# Reading a minibinder interface, change by change

A tyrosine on one of the target's helices offers a binder both an aromatic ring to lean on and a hydroxyl to hydrogen-bond with. Nearby are a lysine, a second tyrosine in a loop, a leucine-bearing helix and a short strand. The target is a nucleotidyltransferase domain-containing protein from Bacteroidota, possibly just one domain of it, and the binder is a helical minibinder of 92 residues.

Target sequence: MKSPITMDSILQTLHNSLPALKSKYPLQTLGVYGSYSRGEETTNSDLDIVYETLPNTYLTLHNFLSLQQDLNQITQLKIDLVNKKYMNDVVWLTAQKDVVYV

Starting binder: SEEFLEDLKKKLPVSGVAGQLLSVADFAIVVLKKSKKGEGTKKELLNKLKDLMEDLDEIESYFKKNGQDQYLKYVDQTKDFVKEVEKEVKNN

In silico complex, binder last:
Amino acid sequence: MKSPITMDSILQTLHNSLPALKSKYPLQTLGVYGSYSRGEETTNSDLDIVYETLPNTYLTLHNFLSLQQDLNQITQLKIDLVNKKYMNDVVWLTAQKDVVYV
Amino acid sequence: SEEFLEDLKKKLPVSGVAGQLLSVADFAIVVLKKSKKGEGTKKELLNKLKDLMEDLDEIESYFKKNGQDQYLKYVDQTKDFVKEVEKEVKNN
């Protein structure tokens, strides 16, 4: 049976996975923004995810790609992953209105 | 040093693998700040910078493999930046 992927189901799935993700990656926060958080998603929409790392840490390329793949497998959606720290001010002002933290 | 990161932010997409150059530059700045504060040993800080150079080599390979040669210039600039930080850590 095919069910539409809803924002509520995405948030619940991410919430249930968050302890495992935090044990594997140095994540402070994880949030959903963009079309899914606004209810404007289409069948081909990426799931926009913003993260923050713990202080004095960063994700290597390997860890970044691994996190992206883990989130893809958890949600069954194509992931667009961004570090909150590097959003320019204009993009962040728009995105922060939409962000739903996990 | 923070000017380099801010300039890079203007030129790169913040998502995807191109955004990883920003992460490397930022962490190099973290290491430099620790060095200036006397936090951590010189050897530990230099090892972190060596790890960043290795990560940059992997990012470079990723761009070449994926036909993203437009970002190779910024890999080179970021390598130069990390080398300048390494020099300052050695001299502190």

All structures and binding changes here are computed from modelled interfaces, not measured. Each design is built on and compared with the baseline, the best design so far. Changes are always in the binder.

## Design 1: V14→W

Q: How would V14→W change the binder's engagement with the target?

A: Predicted engagement is essentially unchanged. In this binder loop, valine rests against target V82 and Y86. Tryptophan keeps V82, leaves Y86 and reaches target M87, N88 and V91. There appears to be room for the large ring, but its wider reach brings no net benefit. The starting binder remains the baseline.

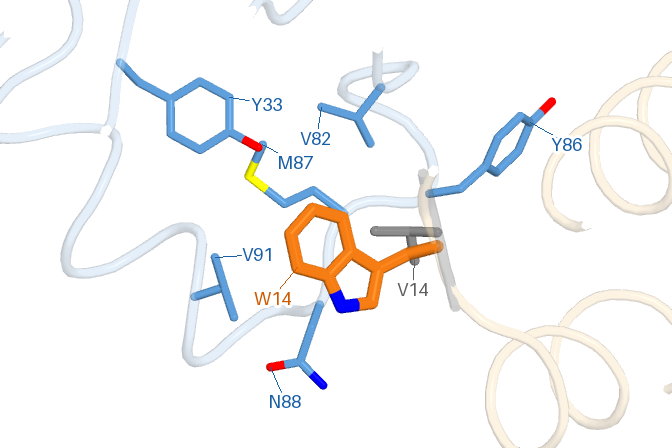
V14→W near target V82, Y86, M87, N88 and V91, with the old side chain gray, the new one orange and target residues blue. Here and below, any dashes link polar atoms that lie close in one sampled model; the description keeps to bonds found in a majority of the models.

## Design 2: F27→H and K43→E

Q: Do F27→H and K43→E bring about stronger binding than the baseline's?

A: No; predicted binding roughly matches it. F27, on the binder's second helix, lies along the target loop at N56, T57 and Y58. The smaller, more polar histidine keeps T57 and Y58. Position 43, on the third helix, makes no lasting target contact with either charge. Neither change is kept.

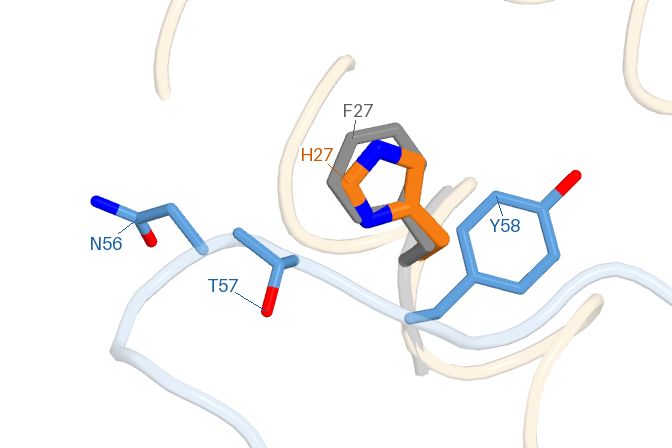
F27→H beside target N56, T57 and Y58.

## Design 3: D55→Y

Q: Does D55→Y leave the binder's affinity intact?

A: No, predicted affinity drops. D55, on the third helix, touches target T60 and hydrogen-bonds to the backbone of target L61. Tyrosine spreads across target Y58 through L61 and bonds to the L59 backbone instead, while binder Q20 loses its own bond there. The bulky ring seems to displace useful polar contacts, and the baseline stands.

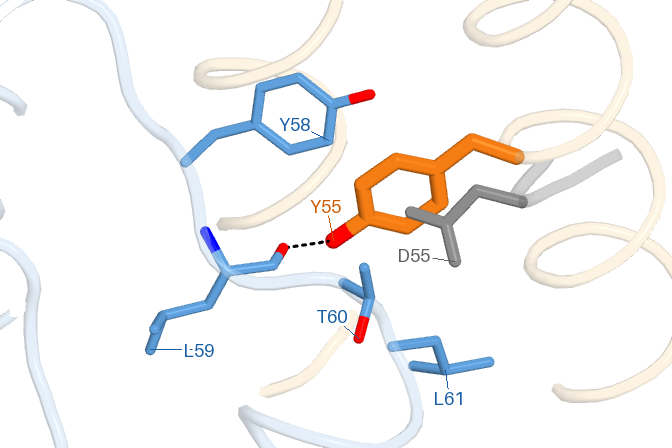
D55→Y against target Y58, L59, T60 and L61.

## Design 4: S23→M

Q: What happens to binding when the binder carries S23→M?

A: Binding is predicted to improve. Serine, on the second helix, only grazes target Y51, Y58, N83 and Y86. Methionine reaches far enough to settle against both Y58 and Y86. Its flexible, nonpolar chain probably fills space that serine leaves open between the rings. This design becomes the baseline.

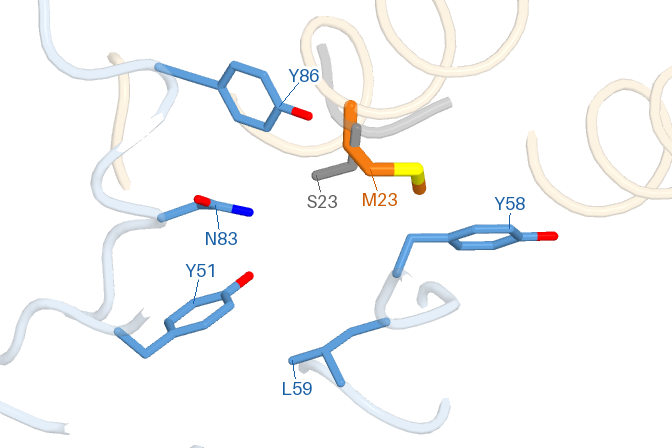
S23→M among target Y51, Y58, N83 and Y86.

## Design 5: Y62→F

Q: How would Y62→F change engagement with the target?

A: Modelled engagement stays about the same. Y62, on the third helix, lies against target L61 and L65; phenylalanine retains only L65. Leucine side chains offer no hydrogen-bond partner, which may be why the hydroxyl is dispensable. The baseline keeps its tyrosine.

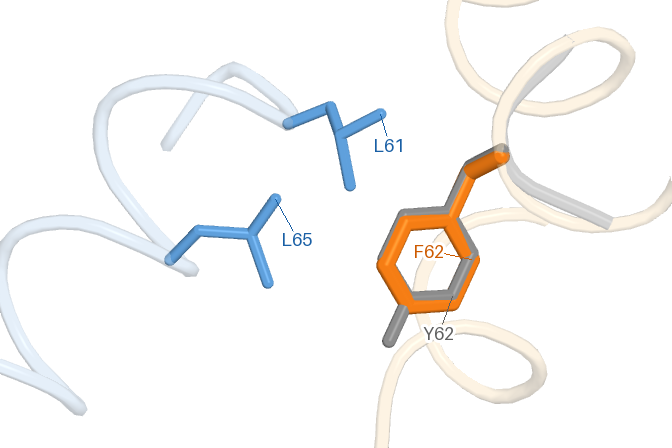
Y62→F beside target L61 and L65.

## Design 6: V17→I and G19→A

Q: Do V17→I and G19→A together produce stronger binding?

A: No, predicted binding weakens sharply. Both sit early in the second helix. V17 touches target L61, and isoleucine adds F64 and L65, while position 19 makes no consistent contact before or after. In the adjoining binder loop, S15 loses its hydrogen bond to target D80 and V14 leaves target V82. Added bulk may shift that loop, but neither change can be blamed alone. Both are dropped.

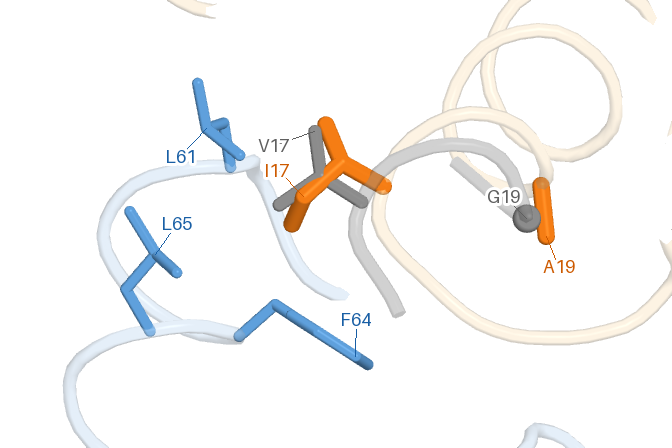
V17→I and G19→A, with target L61, F64 and L65.

## Design 7: G16→W

Q: Is affinity intact after G16→W?

A: No, computed affinity falls. G16, in the binder loop, makes a backbone-to-backbone hydrogen bond with L81 on the target's strand. Tryptophan gives that up and leans on target L61 and F64, while binder K9 and V14 both leave target Y86. Having no side chain probably lets glycine bring the backbones close. Glycine stays.

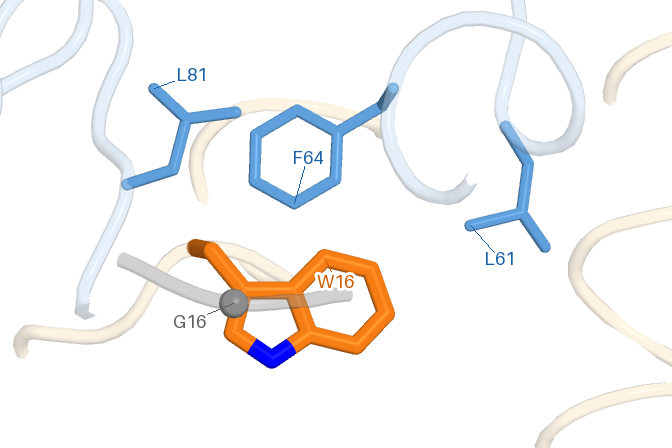
G16→W near target L61, F64 and L81.

## Design 8: G19→V and Y62→H

Q: What becomes of binding with G19→V and Y62→H?

A: Predicted binding stays roughly level. Valine gives position 19 a contact with target Y86, while binder K9 and V14 lose theirs. Histidine at 62 keeps target L61 but not L65. The changes may each be mild or may offset one another. Position 19 can apparently hold a side chain, which casts suspicion on V17→I in design 6 without proving it. The baseline is unchanged.

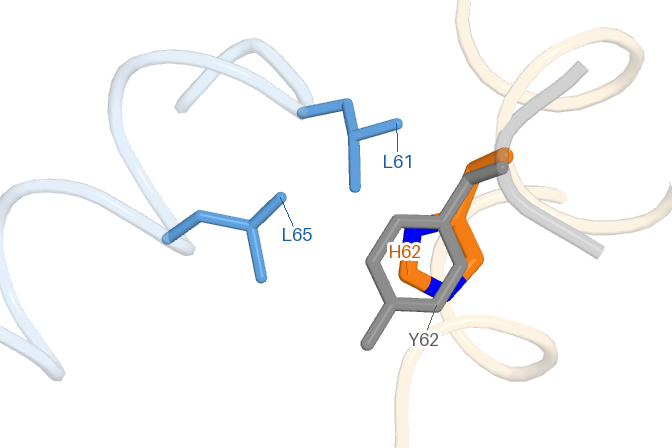
Y62→H beside target L61 and L65.

## Design 9: M23→Y

Q: How would M23→Y alter the binder's engagement?

A: It greatly weakens predicted engagement. Tyrosine keeps methionine's partners, target Y58 and Y86, adds target F64 and N83, and hydrogen-bonds to target Y51. Binder F27 slips off target N56. The contacts look richer and do not explain the drop; perhaps a rigid ring fits poorly where a flexible chain can adapt. Methionine stays.

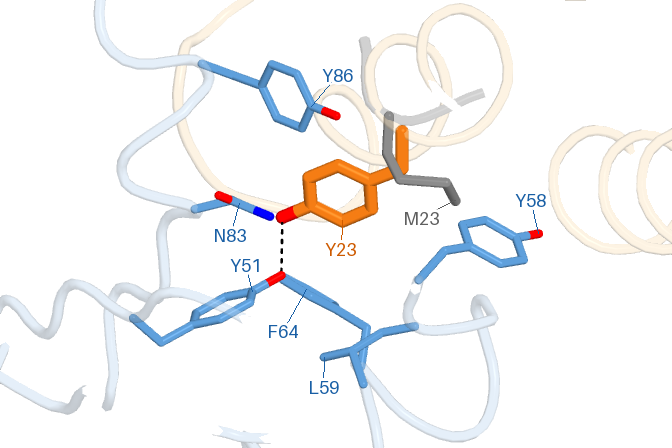
M23→Y among target Y51, Y58, F64, N83 and Y86.

## Design 10: F27→Y and L52→I

Q: Do F27→Y and L52→I give stronger binding than the baseline's?

A: No, predicted binding is much weaker. Tyrosine at 27 keeps target Y58 but loses N56 and T57. On the third helix, L52 also rests against target Y58, whereas isoleucine only brushes it. The binder's hold on this target loop thins from both helices, and this pair alone cannot show which change matters. Neither is kept.

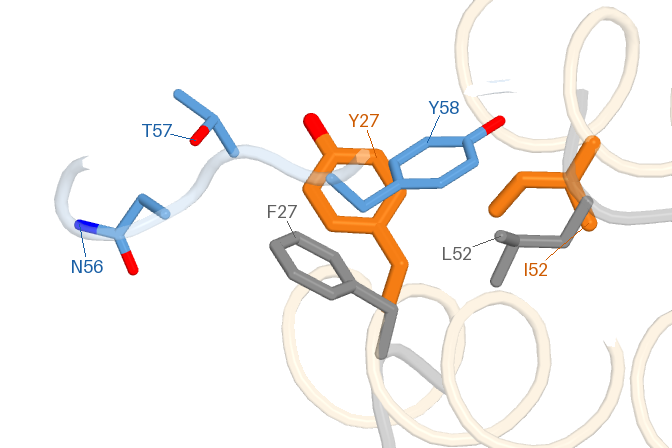
F27→Y and L52→I near target N56, T57 and Y58.

## Design 11: L52→I

Q: Does L52→I on its own leave affinity intact?

A: No, predicted affinity drops steeply, so this change could account for design 10 by itself. Isoleucine has no lasting contact with target Y58, and binder K9 leaves target Y86. Isoleucine branches closer to the backbone than leucine and generally suits helices less well, so it may disturb the local fit despite being the same size. Leucine stays.

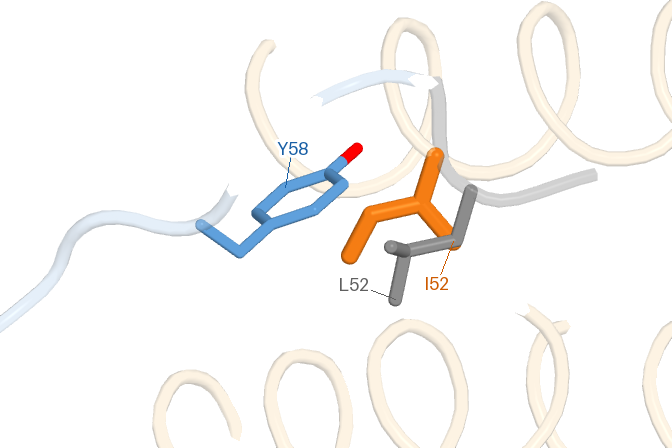
L52→I beside target Y58.

## Design 12: D26→W

Q: What happens to binding when the binder carries D26→W?

A: Binding is expected to deteriorate badly. D26, on the second helix, forms a salt bridge with target K85 and a hydrogen bond with target Y86. Tryptophan still touches both residues but makes neither bond. The likely lesson is that bulk cannot replace a carboxylate facing a positive charge and a hydroxyl. Aspartate stays.

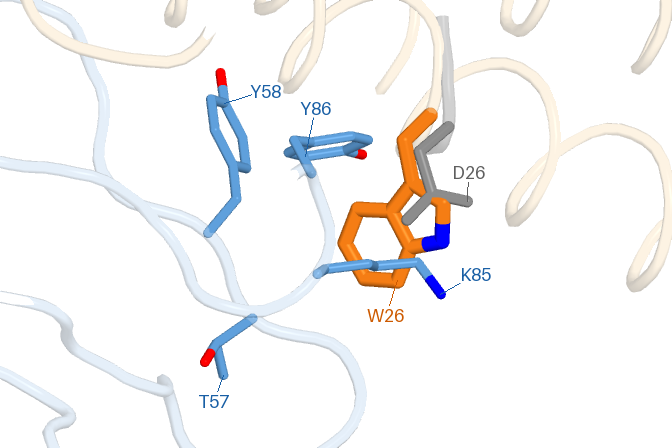
D26→W near target K85 and Y86.

## Design 13: F27→I

Q: How would F27→I affect engagement with the target?

A: Predicted engagement hardly moves. Isoleucine keeps target Y58 and gives up N56 and T57, and binder M23 gains target L59. An aromatic ring thus seems unnecessary at 27. Binder L52 also loses target Y58, and binder K9 loses target Y86, without evident cost, so those lost contacts alone do not explain design 11. The baseline stands.

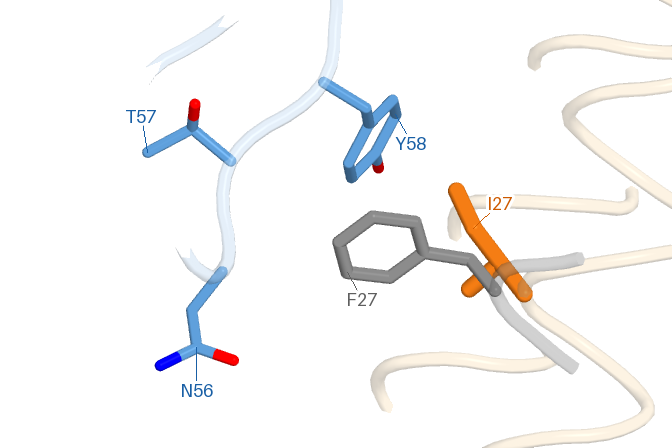
F27→I beside target N56, T57 and Y58.

## Design 14: F27→Q and D55→N

Q: Do F27→Q and D55→N bring about stronger binding?

A: Yes, stronger binding is predicted. Glutamine at 27 touches only target Y58. Asparagine at 55 keeps aspartate's contact with target T60 and its hydrogen bond to the L61 backbone. Binder Q20 leaves target F64, moves against L61 and also bonds to its backbone. Neutral amides can both donate and accept hydrogen bonds and may suit this partly polar surface, though the gain cannot be assigned to either change. Both enter the baseline.

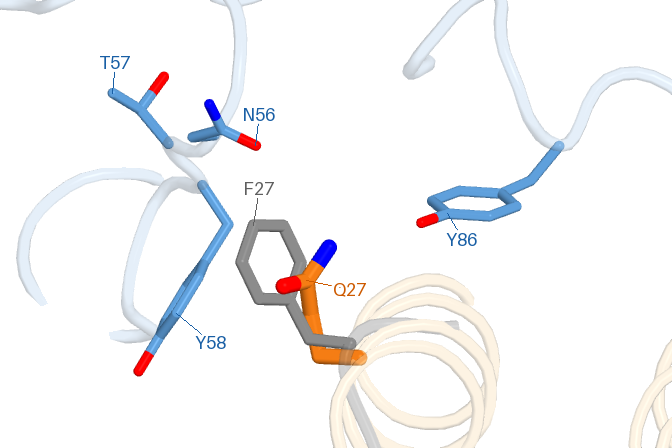
F27→Q near target N56, T57, Y58 and Y86.

## Design 15: V14→A

Q: Does V14→A leave the binder's affinity intact?

A: No, predicted affinity actually increases. In the current baseline, V14 touches target V82, Y86 and M87; alanine touches only M87. Contacts alone do not explain the gain. Since even tryptophan was tolerated, size is unlikely to be the whole story; removing a branch next to the backbone may ease the loop's fit. Alanine joins the baseline.

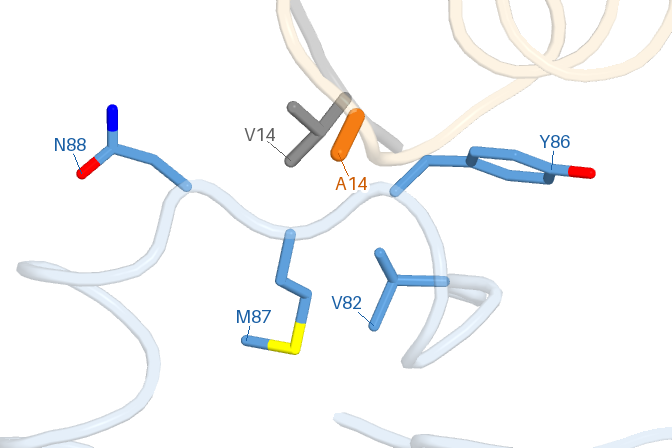
V14→A near target V82, Y86, M87 and N88.

## Design 16: A14→I

Q: What happens to binding with A14→I?

A: Binding is predicted to deteriorate. Isoleucine keeps target M87 and adds V82 and V91, but it restores the early branch that valine had. This fits the idea that the loop's shape matters more than extra nonpolar contact here. Alanine stays.

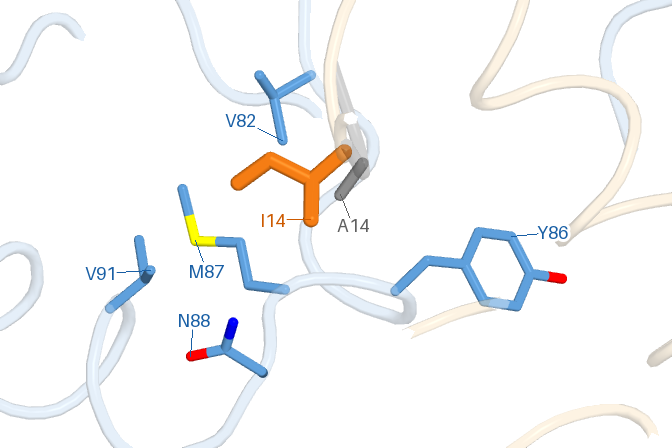
A14→I near target V82, M87 and V91.

## What this target wants

The best design is design 15, which carries V14→A, S23→M, F27→Q and D55→N. It is predicted to bind far better than the starting binder, and its interface is modelled with confidence.

Final binder: SEEFLEDLKKKLPASGVAGQLLMVADQAIVVLKKSKKGEGTKKELLNKLKDLMENLDEIESYFKKNGQDQYLKYVDQTKDFVKEVEKEVKNN

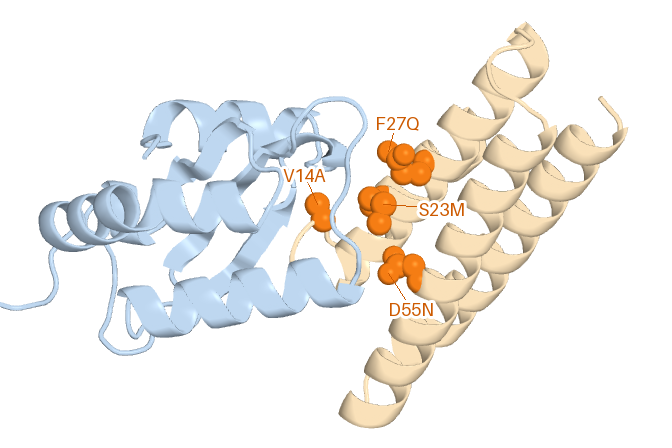
The final complex, with the target pale blue, the binder pale orange and side chains that differ from the start as orange spheres.

Around target Y58 and Y86, the predictions favor a flexible, nonpolar methionine at binder position 23, leucine at 52, and aspartate at 26 to pair with target K85 and Y86. Along the target's strand, they favor a compact binder loop: alanine at 14 and glycine at 16, with S15 bonding to target D80.

Near target L59 to L61, they favor the polar contacts that binder Q20 and N55 make with the backbone, with N55 supported only in combination with Q27. Binder V17, I59 and Y62 cover target L61 and L65. Positions 27 and 62 appear tolerant of several side chains.

The predictions argue against tryptophan at binder positions 16 and 26, tyrosine at 23 and 55, isoleucine at 14 and 52, and the pairing of I17 with A19. On this target, they favor a good fit and preserved polar bonds over simply touching more residues.